# A minibinder against the strand edges of CcmA

Let's begin with the surface our binder covers. It belongs to CcmA, a cell shape determination protein from Burkholderiaceae, and it consists mostly of two strands joined by a turn. These offer backbone hydrogen bonds, some hydrophobic side chains and a glutamate.

Here is the target: MESFDTLVGKSSVIHGRMTVHDSLRIDGKVFGNLEPADKYPCSIAVGPSGVVTGNIHCNKAYIAGKVIGNIFAKELIFLSDCAVVHGDISAEAFTIATGAVIEGTMLQANRKVRNPQSNQLRSSTSASSMTSV

And here is our starting minibinder, 66 residues long: SSVVLRPNINRMMSAEELGQKITRLQALDARENFFAARVRAEDGREYVVEWRREGDDWYPVRVEEL

This is the structural model for those sequences.
Amino acid sequence: MESFDTLVGKSSVIHGRMTVHDSLRIDGKVFGNLEPADKYPCSIAVGPSGVVTGNIHCNKAYIAGKVIGNIFAKELIFLSDCAVVHGDISAEAFTIATGAVIEGTMLQANRKVRNPQSNQLRSSTSASSMTSV
Amino acid sequence: SSVVLRPNINRMMSAEELGQKITRLQALDARENFFAARVRAEDGREYVVEWRREGDDWYPVRVEEL
């Protein structure tokens, strides 16, 4: 169903930092930070059985399981109905299903660059994609 | 089951709106133009906050302390 380059399977336990090229699906347990390889944008999905203990840096995060740590996504964080995050989350946009729980703060990134003084061409809120699906 | 949340989510849940930092959020009802959540502020007080969307912006329409 999902398309991804790397899978951490349900029975797998990983200790250490993981660098992600394009996409990573986690159905097992990871103890360590997840980071993009070089400057390549990446997507990280934590499945319903997945648990990440560590910080996640990516472009898009799809959380259906548990994250103990902070999530810094440049574009989007999707939280499904069983998602639980213990930490802060930051993204331009959020998609949040009923039932999702964040034990921490949600911060919408890059929104504030759109103050009224940026009306030089007619203010357009570039943040129009910051919260959502 | 999931709803697209538009810009201003940080403003909706910011400490400035409640006068305090938000330390926990649970989504209670997430629809395309309506969002309700149970939130906890720094002092431990909890609220049910409801927002409705108009265009790309979300506006608080109800804040009820629990």

Every structure and outcome here is a prediction, with no measured affinity behind it.

The binder's first strand pairs with target F94. Its second strand follows target T98 through G104, its first helix rests on target F94, M106 and Q108, and its R24 and R40 form salt bridges with target E103. Any residue numbered above 66 is the target's. Each mutant is made from, and compared with, the best design so far, which I'll call the parent sequence.

## A30N

Binder A30, in the second strand, hydrogen-bonds through its backbone to target T98. With asparagine here, the prediction is a far poorer binder than the parent sequence. No reliable pose emerges, so I can only suggest that a polar amide fits badly beside the target's turn.

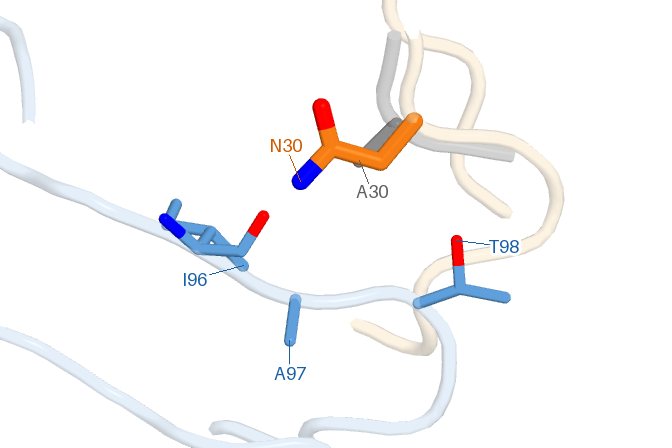
A30N is overlaid on the earlier pose, with the old side chain gray, the new one orange, and target I96, A97 and T98 blue. Each close-up shows one of several predicted models, with close polar atoms joined by dashes; the text counts only contacts that most of the models share.

## F35W

Binder F35, in the third strand, just grazes target I96. Against the parent sequence, the tryptophan mutant loses heavily on predicted affinity. Its placement is uncertain; perhaps the larger ring has too little room.

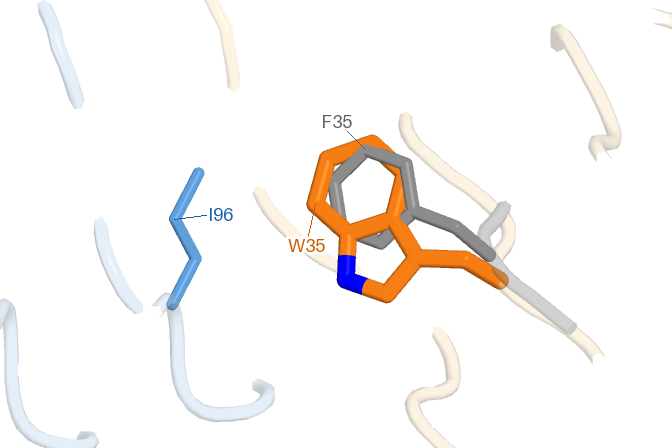
F35W is overlaid on the earlier pose beside target I96.

## S2H, I9W and A30M

Now we make three swaps together. Binder S2 rests on target A97, helix residue I9 sits against F94, M106 and Q108, and A30 bonds to T98. This set is predicted to underperform the parent sequence badly, and it finds no convincing pose. Tryptophan may crowd the helix contact, but we can't separate the swaps.

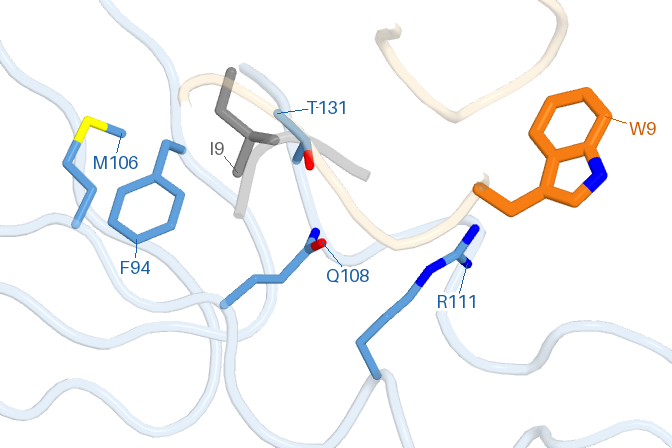
I9W is overlaid on the earlier pose near target F94, M106 and Q108.

## L5I, I22M and R24H

Binder L5 pairs with target F94 and leans on I96, the backbone of loop residue I22 bonds to T105, and R24 bridges to E103. This mutant's affinity is estimated to be far below the parent sequence's. Its contacts are unresolved, though histidine, short and mostly neutral, could well lose the salt bridge.

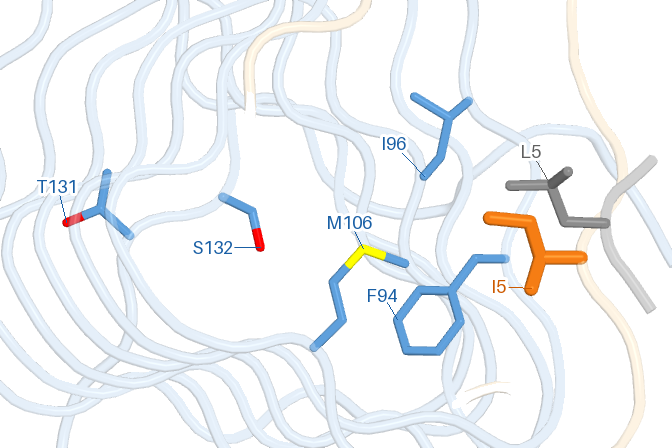
L5I appears with target F94, I96 and M106.

## S2Y, R24W and A30V

Binder S2, R24 and A30 meet target A97, E103 and T98, respectively. These swaps give what is likely, by computation, a poorer binder than the parent sequence.

The pose moves. Y2 lies against target F78, T95 and A97, W24 against V101 and E103, and V30 against T98, keeping its backbone bond. But both salt bridges to E103 disappear, including that of unchanged R40. Apparently the added packing doesn't repay that loss.

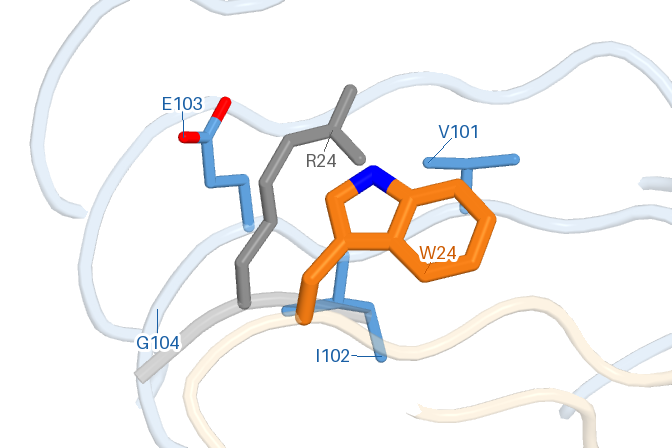
R24W appears with target V101 through G104.

## N8R, T23E and D29N

Binder loop residue N8 hydrogen-bonds to target R111. In the second strand, T23 pairs with target G104 and D29 brushes T98. Against the parent sequence, this mutant loses by a wide margin on computed affinity. We have no dependable pose, but repulsion between R8 and target R111 is one possibility.

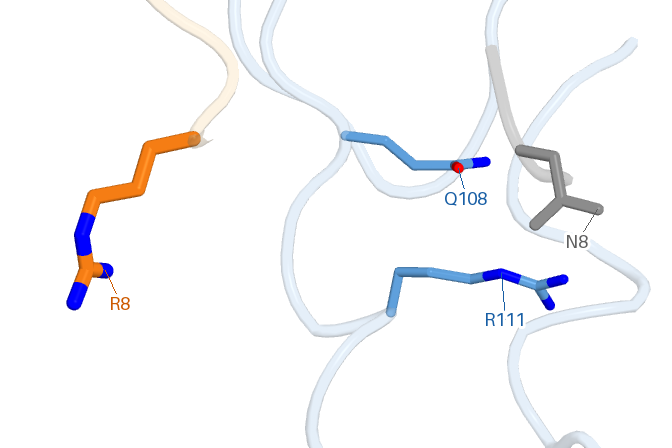
N8R is overlaid on the earlier pose near target Q108 and R111.

## S2Y, I9Q and F35Y

We return to binder S2 on target A97, I9 on F94, M106 and Q108, and F35 near I96. The set is expected to fall far short of the parent sequence, and its position is unclear. Polar glutamine may suit the hydrophobic patch poorly, although either tyrosine could contribute.

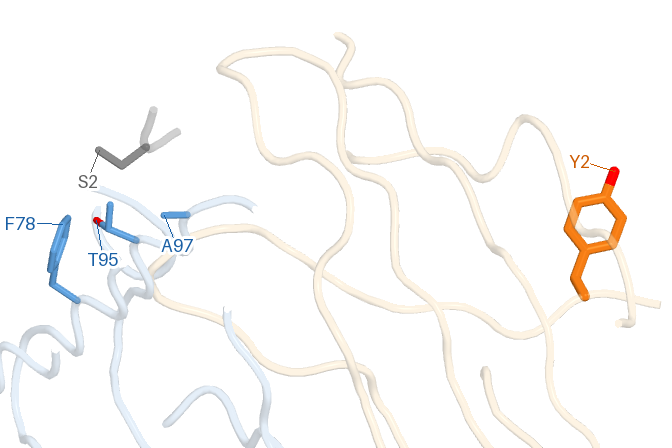
S2Y is overlaid on the earlier pose near target F78, T95 and A97.

## R24M

Here we change only binder R24, which lies against target E103 and pairs with its charge. Estimated affinity is lower than the parent sequence's. The new contacts are uncertain, but methionine keeps a long, flexible side chain while dropping the charge, which suggests the charge matters.

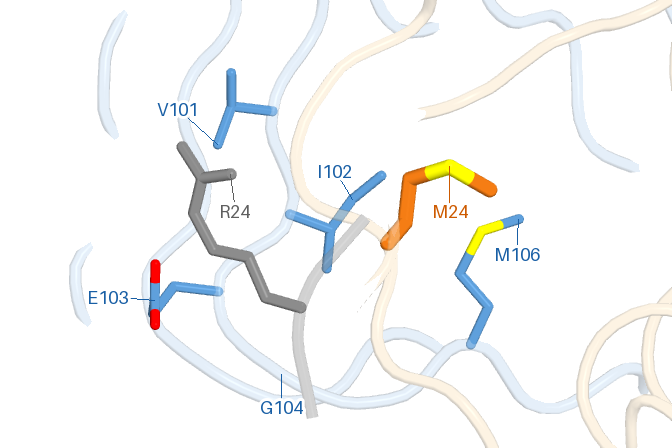
R24M is overlaid on the earlier pose near target V101 through G104.

## S1Y, L5A and R40E

Binder S1 skims target A97 and T98, L5 meets F94 and I96, and R40 reaches E103 from the third strand. These swaps predict a much poorer binder than the parent sequence, without a trustworthy pose. Alanine removes hydrophobic bulk and glutamate may repel target E103; either could be costly.

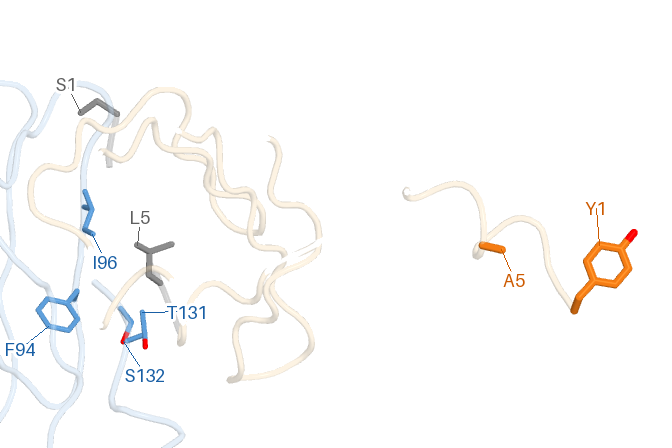
S1Y and L5A are overlaid on the earlier pose with target F94 and I96.

## V4L

Binder V4, in the first strand, has no lasting contact with the target. Against the parent sequence, the leucine mutant wins on predicted affinity. L4 lightly touches target L76, A93, F94 and T95, so its extra reach may help. We carry V4L forward.

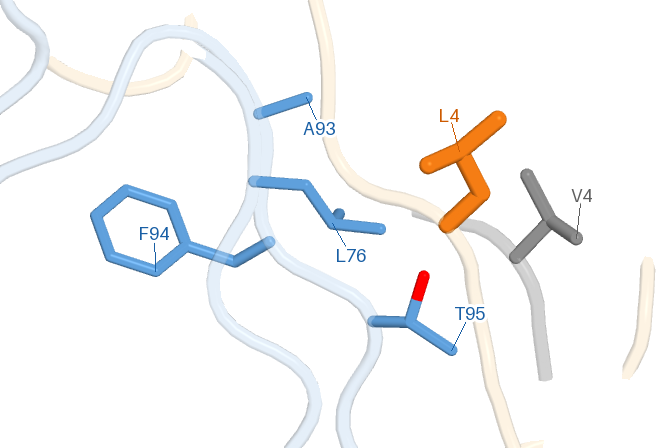
V4L appears with target L76, A93, F94 and T95, the old binder overlaid on the new pose.

## L5N

Next door, binder L5 pairs with the backbone of target F94 and leans on I96. Asparagine is predicted to underperform the parent sequence severely. The binder shifts, and N5 holds no stable contact. Binder I9 also loses its packing against target F94 and Q108, as does M13 against M106. Leucine may help seat both strand and helix.

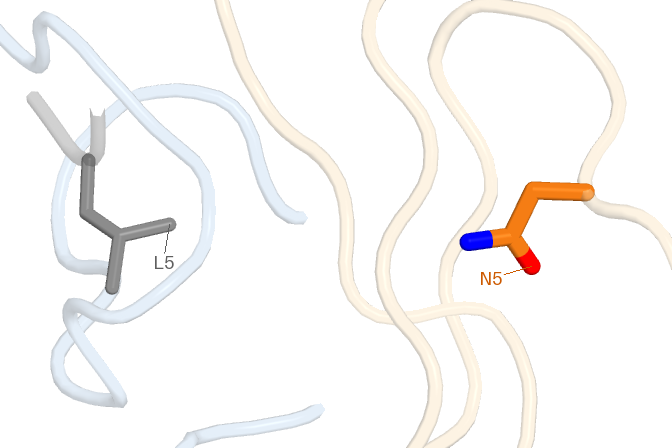
L5N appears with the old binder overlaid on the new pose and no target residue near enough to draw.

## R24V, A30I and R62Y

Binder R24 bridges to target E103, A30 now rests on A97 while bonding to T98, and fifth-strand R62 grazes S126 and M130. Estimated affinity falls far below the parent sequence's, and no clear pose emerges. Lost charge at 24 and crowding at 30 are both plausible causes.

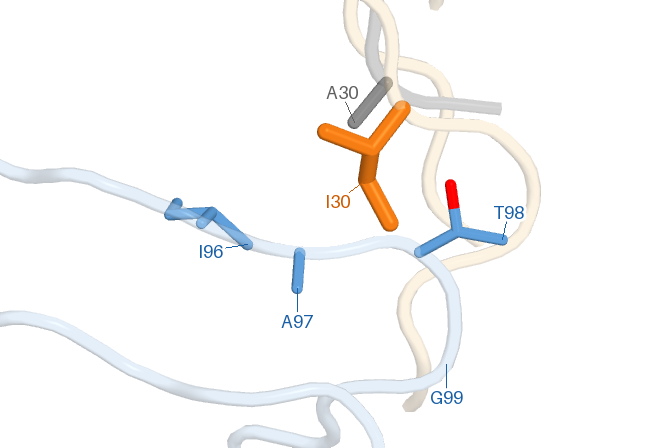
A30I is overlaid on the earlier pose near target I96 through G99.

## E17Y

Binder E17 sits in a loop, just brushing target L121. With tyrosine here, the prediction is a better binder than the parent sequence. The pose changes, yet Y17 has no consistent partner on the target, so the contacts don't explain the gain. E17Y joins V4L in the parent sequence.

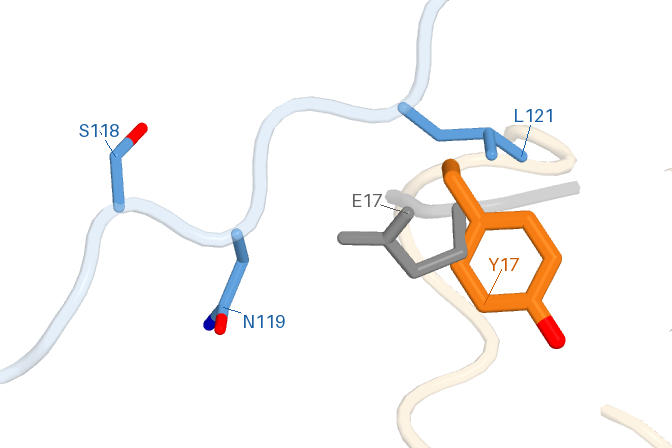
E17Y appears with target S118, N119 and L121.

## R40M, E54Q and V61L

Binder R40 bridges to target E103, while E54 and V61, in the fourth and fifth strands, make no regular contact. Against the parent sequence, this mutant loses on modelled affinity. The binder moves, and none of the new residues steadily engages the target. I suspect the missing salt bridge, though that swap isn't isolated.

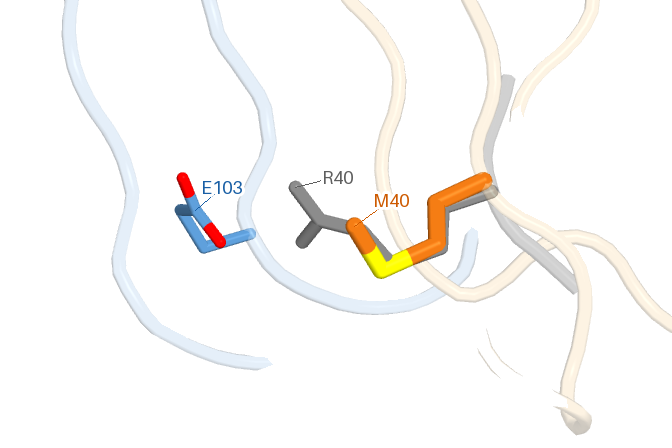
R40M appears with target E103.

## A27P, R40Y and P60A

Binder A27 rests on target T98 and makes backbone bonds with G99 and A100. R40 pairs with E103, and fifth-strand P60 has no settled contact. This set is expected to trail the parent sequence by a long way, and it can't be placed reliably. Proline lacks a backbone NH for strand pairing and tyrosine lacks arginine's charge, so both may hurt.

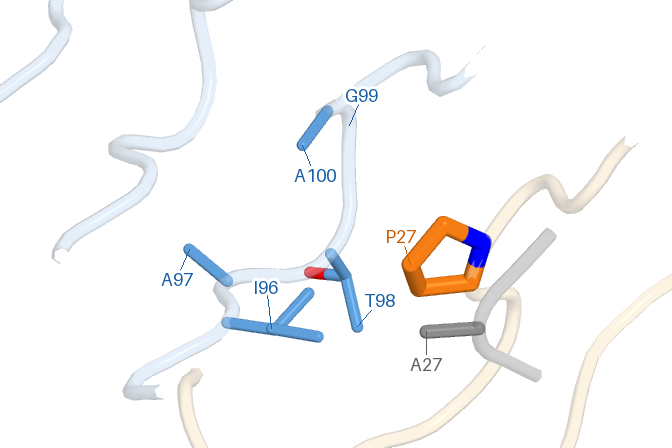
A27P appears with target I96 through A100.

## A27Y

Now we swap binder A27 alone, where it meets the target's turn from T98 to A100. Estimated affinity is much lower than the parent sequence's. Lacking a firm pose, I can only infer that a large ring keeps the two backbones apart.

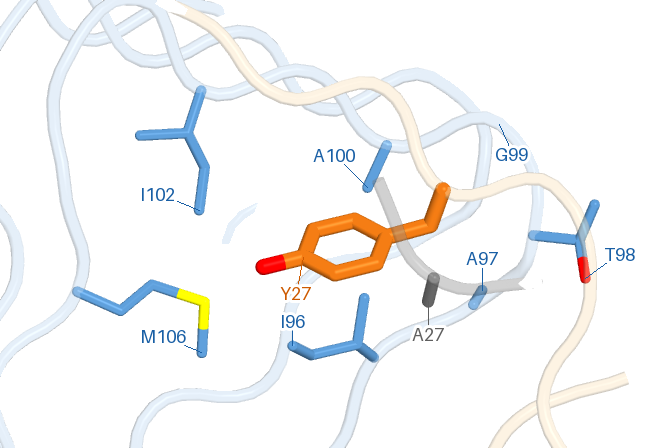
A27Y appears with target I96 through A100, I102 and M106.

## R24K

We come back to binder R24 and its salt bridge with target E103. With lysine, predicted binding is on par with the parent sequence, which we keep.

K24 preserves both packing and bridge, supporting the idea that positive charge counts here. As the pose adjusts, binder E54 bridges to target R122, P60 bonds to that residue's backbone, and Y59 meets target S118, all without a clear net benefit.

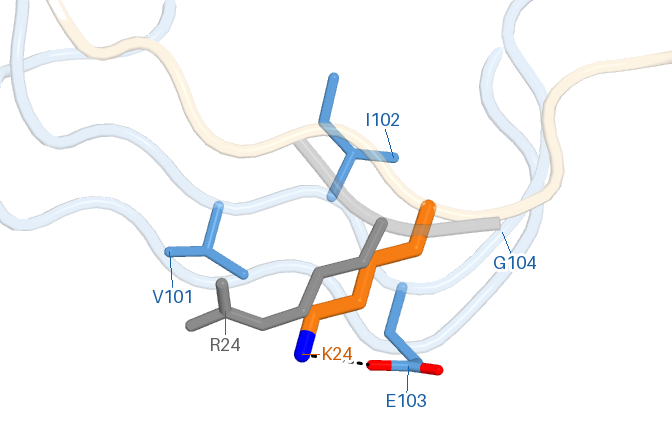
R24K appears with target V101 through G104.

## F35Y

In the current parent sequence, binder F35 makes no persistent target contact. Against that parent, the tyrosine mutant loses heavily on predicted affinity. The pose moves and Y35 skims target I96, which hardly explains so large a drop. As with tryptophan, there may be little room for anything beyond phenylalanine.

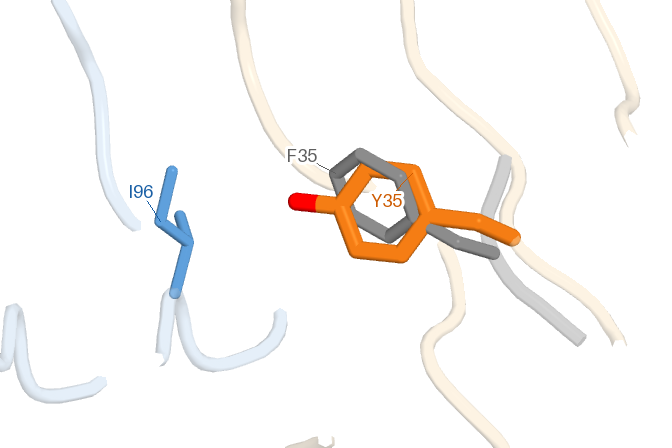
F35Y appears with target I96.

## R6M, I9L and E16D

Binder R6, in the first strand, and E16, in a loop, have no stable target contacts, and I9 now only grazes target F94. This set is predicted to outperform the parent sequence, so we keep all three swaps.

In a shifted pose, L9 settles against target F94, M106 and Q108, and its backbone hydrogen-bonds to Q108. M6 brushes F94 and Q108, while D16 stays unengaged. A better-seated helix is a reasonable explanation, but the credit belongs to the set.

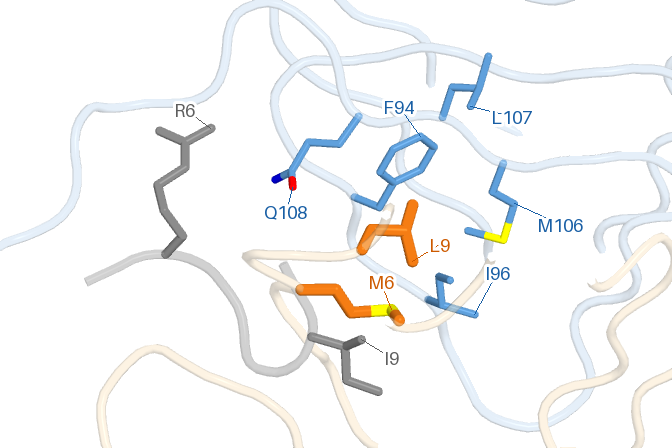
I9L and R6M appear with target F94, M106 and Q108, the old binder overlaid on the new pose.

## V4L, R6M, I9L, E16D and E17Y together

Our best design carries these five swaps. It is predicted to bind far better than the start, and its interface is modelled with confidence.

Here is its sequence: SSVLLMPNLNRMMSADYLGQKITRLQALDARENFFAARVRAEDGREYVVEWRREGDDWYPVRVEEL

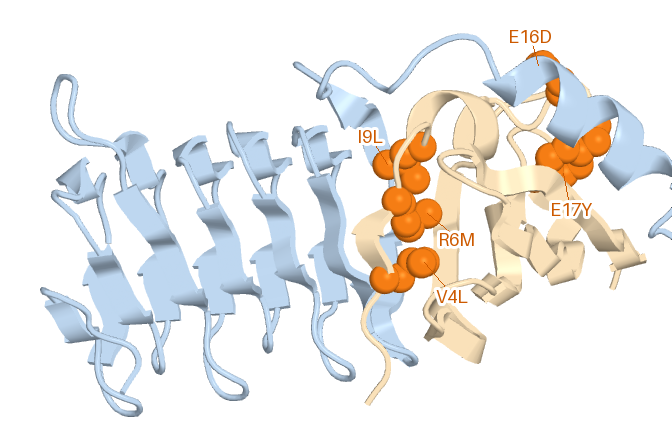
The whole final complex shows the target in pale blue, the binder in pale orange, and side chains changed from the start as orange spheres.

So what does this target want? The predictions favor a strand, binder positions 23 to 30, whose backbone follows target T98 through G104, with Q26 against V101. Alanine seems to suit binder positions 27 and 30 beside the turn. Facing target E103, they favor positive charge: arginine or lysine at 24 and probably arginine at 40, which is only ever swapped alongside other residues.

They also favor medium-sized hydrophobic side chains on the helix, with binder L9 on target F94, M106 and Q108 and M13 on M106, while N10 hydrogen-bonds to the backbone of Q108. Leucine is preferred at binder positions 4 and 5, although neither is among the main final contacts.

What the predictions discourage is bulk or asparagine beside the turn, asparagine at binder position 5, a larger ring than phenylalanine at 35, and any loss of positive charge opposite target E103.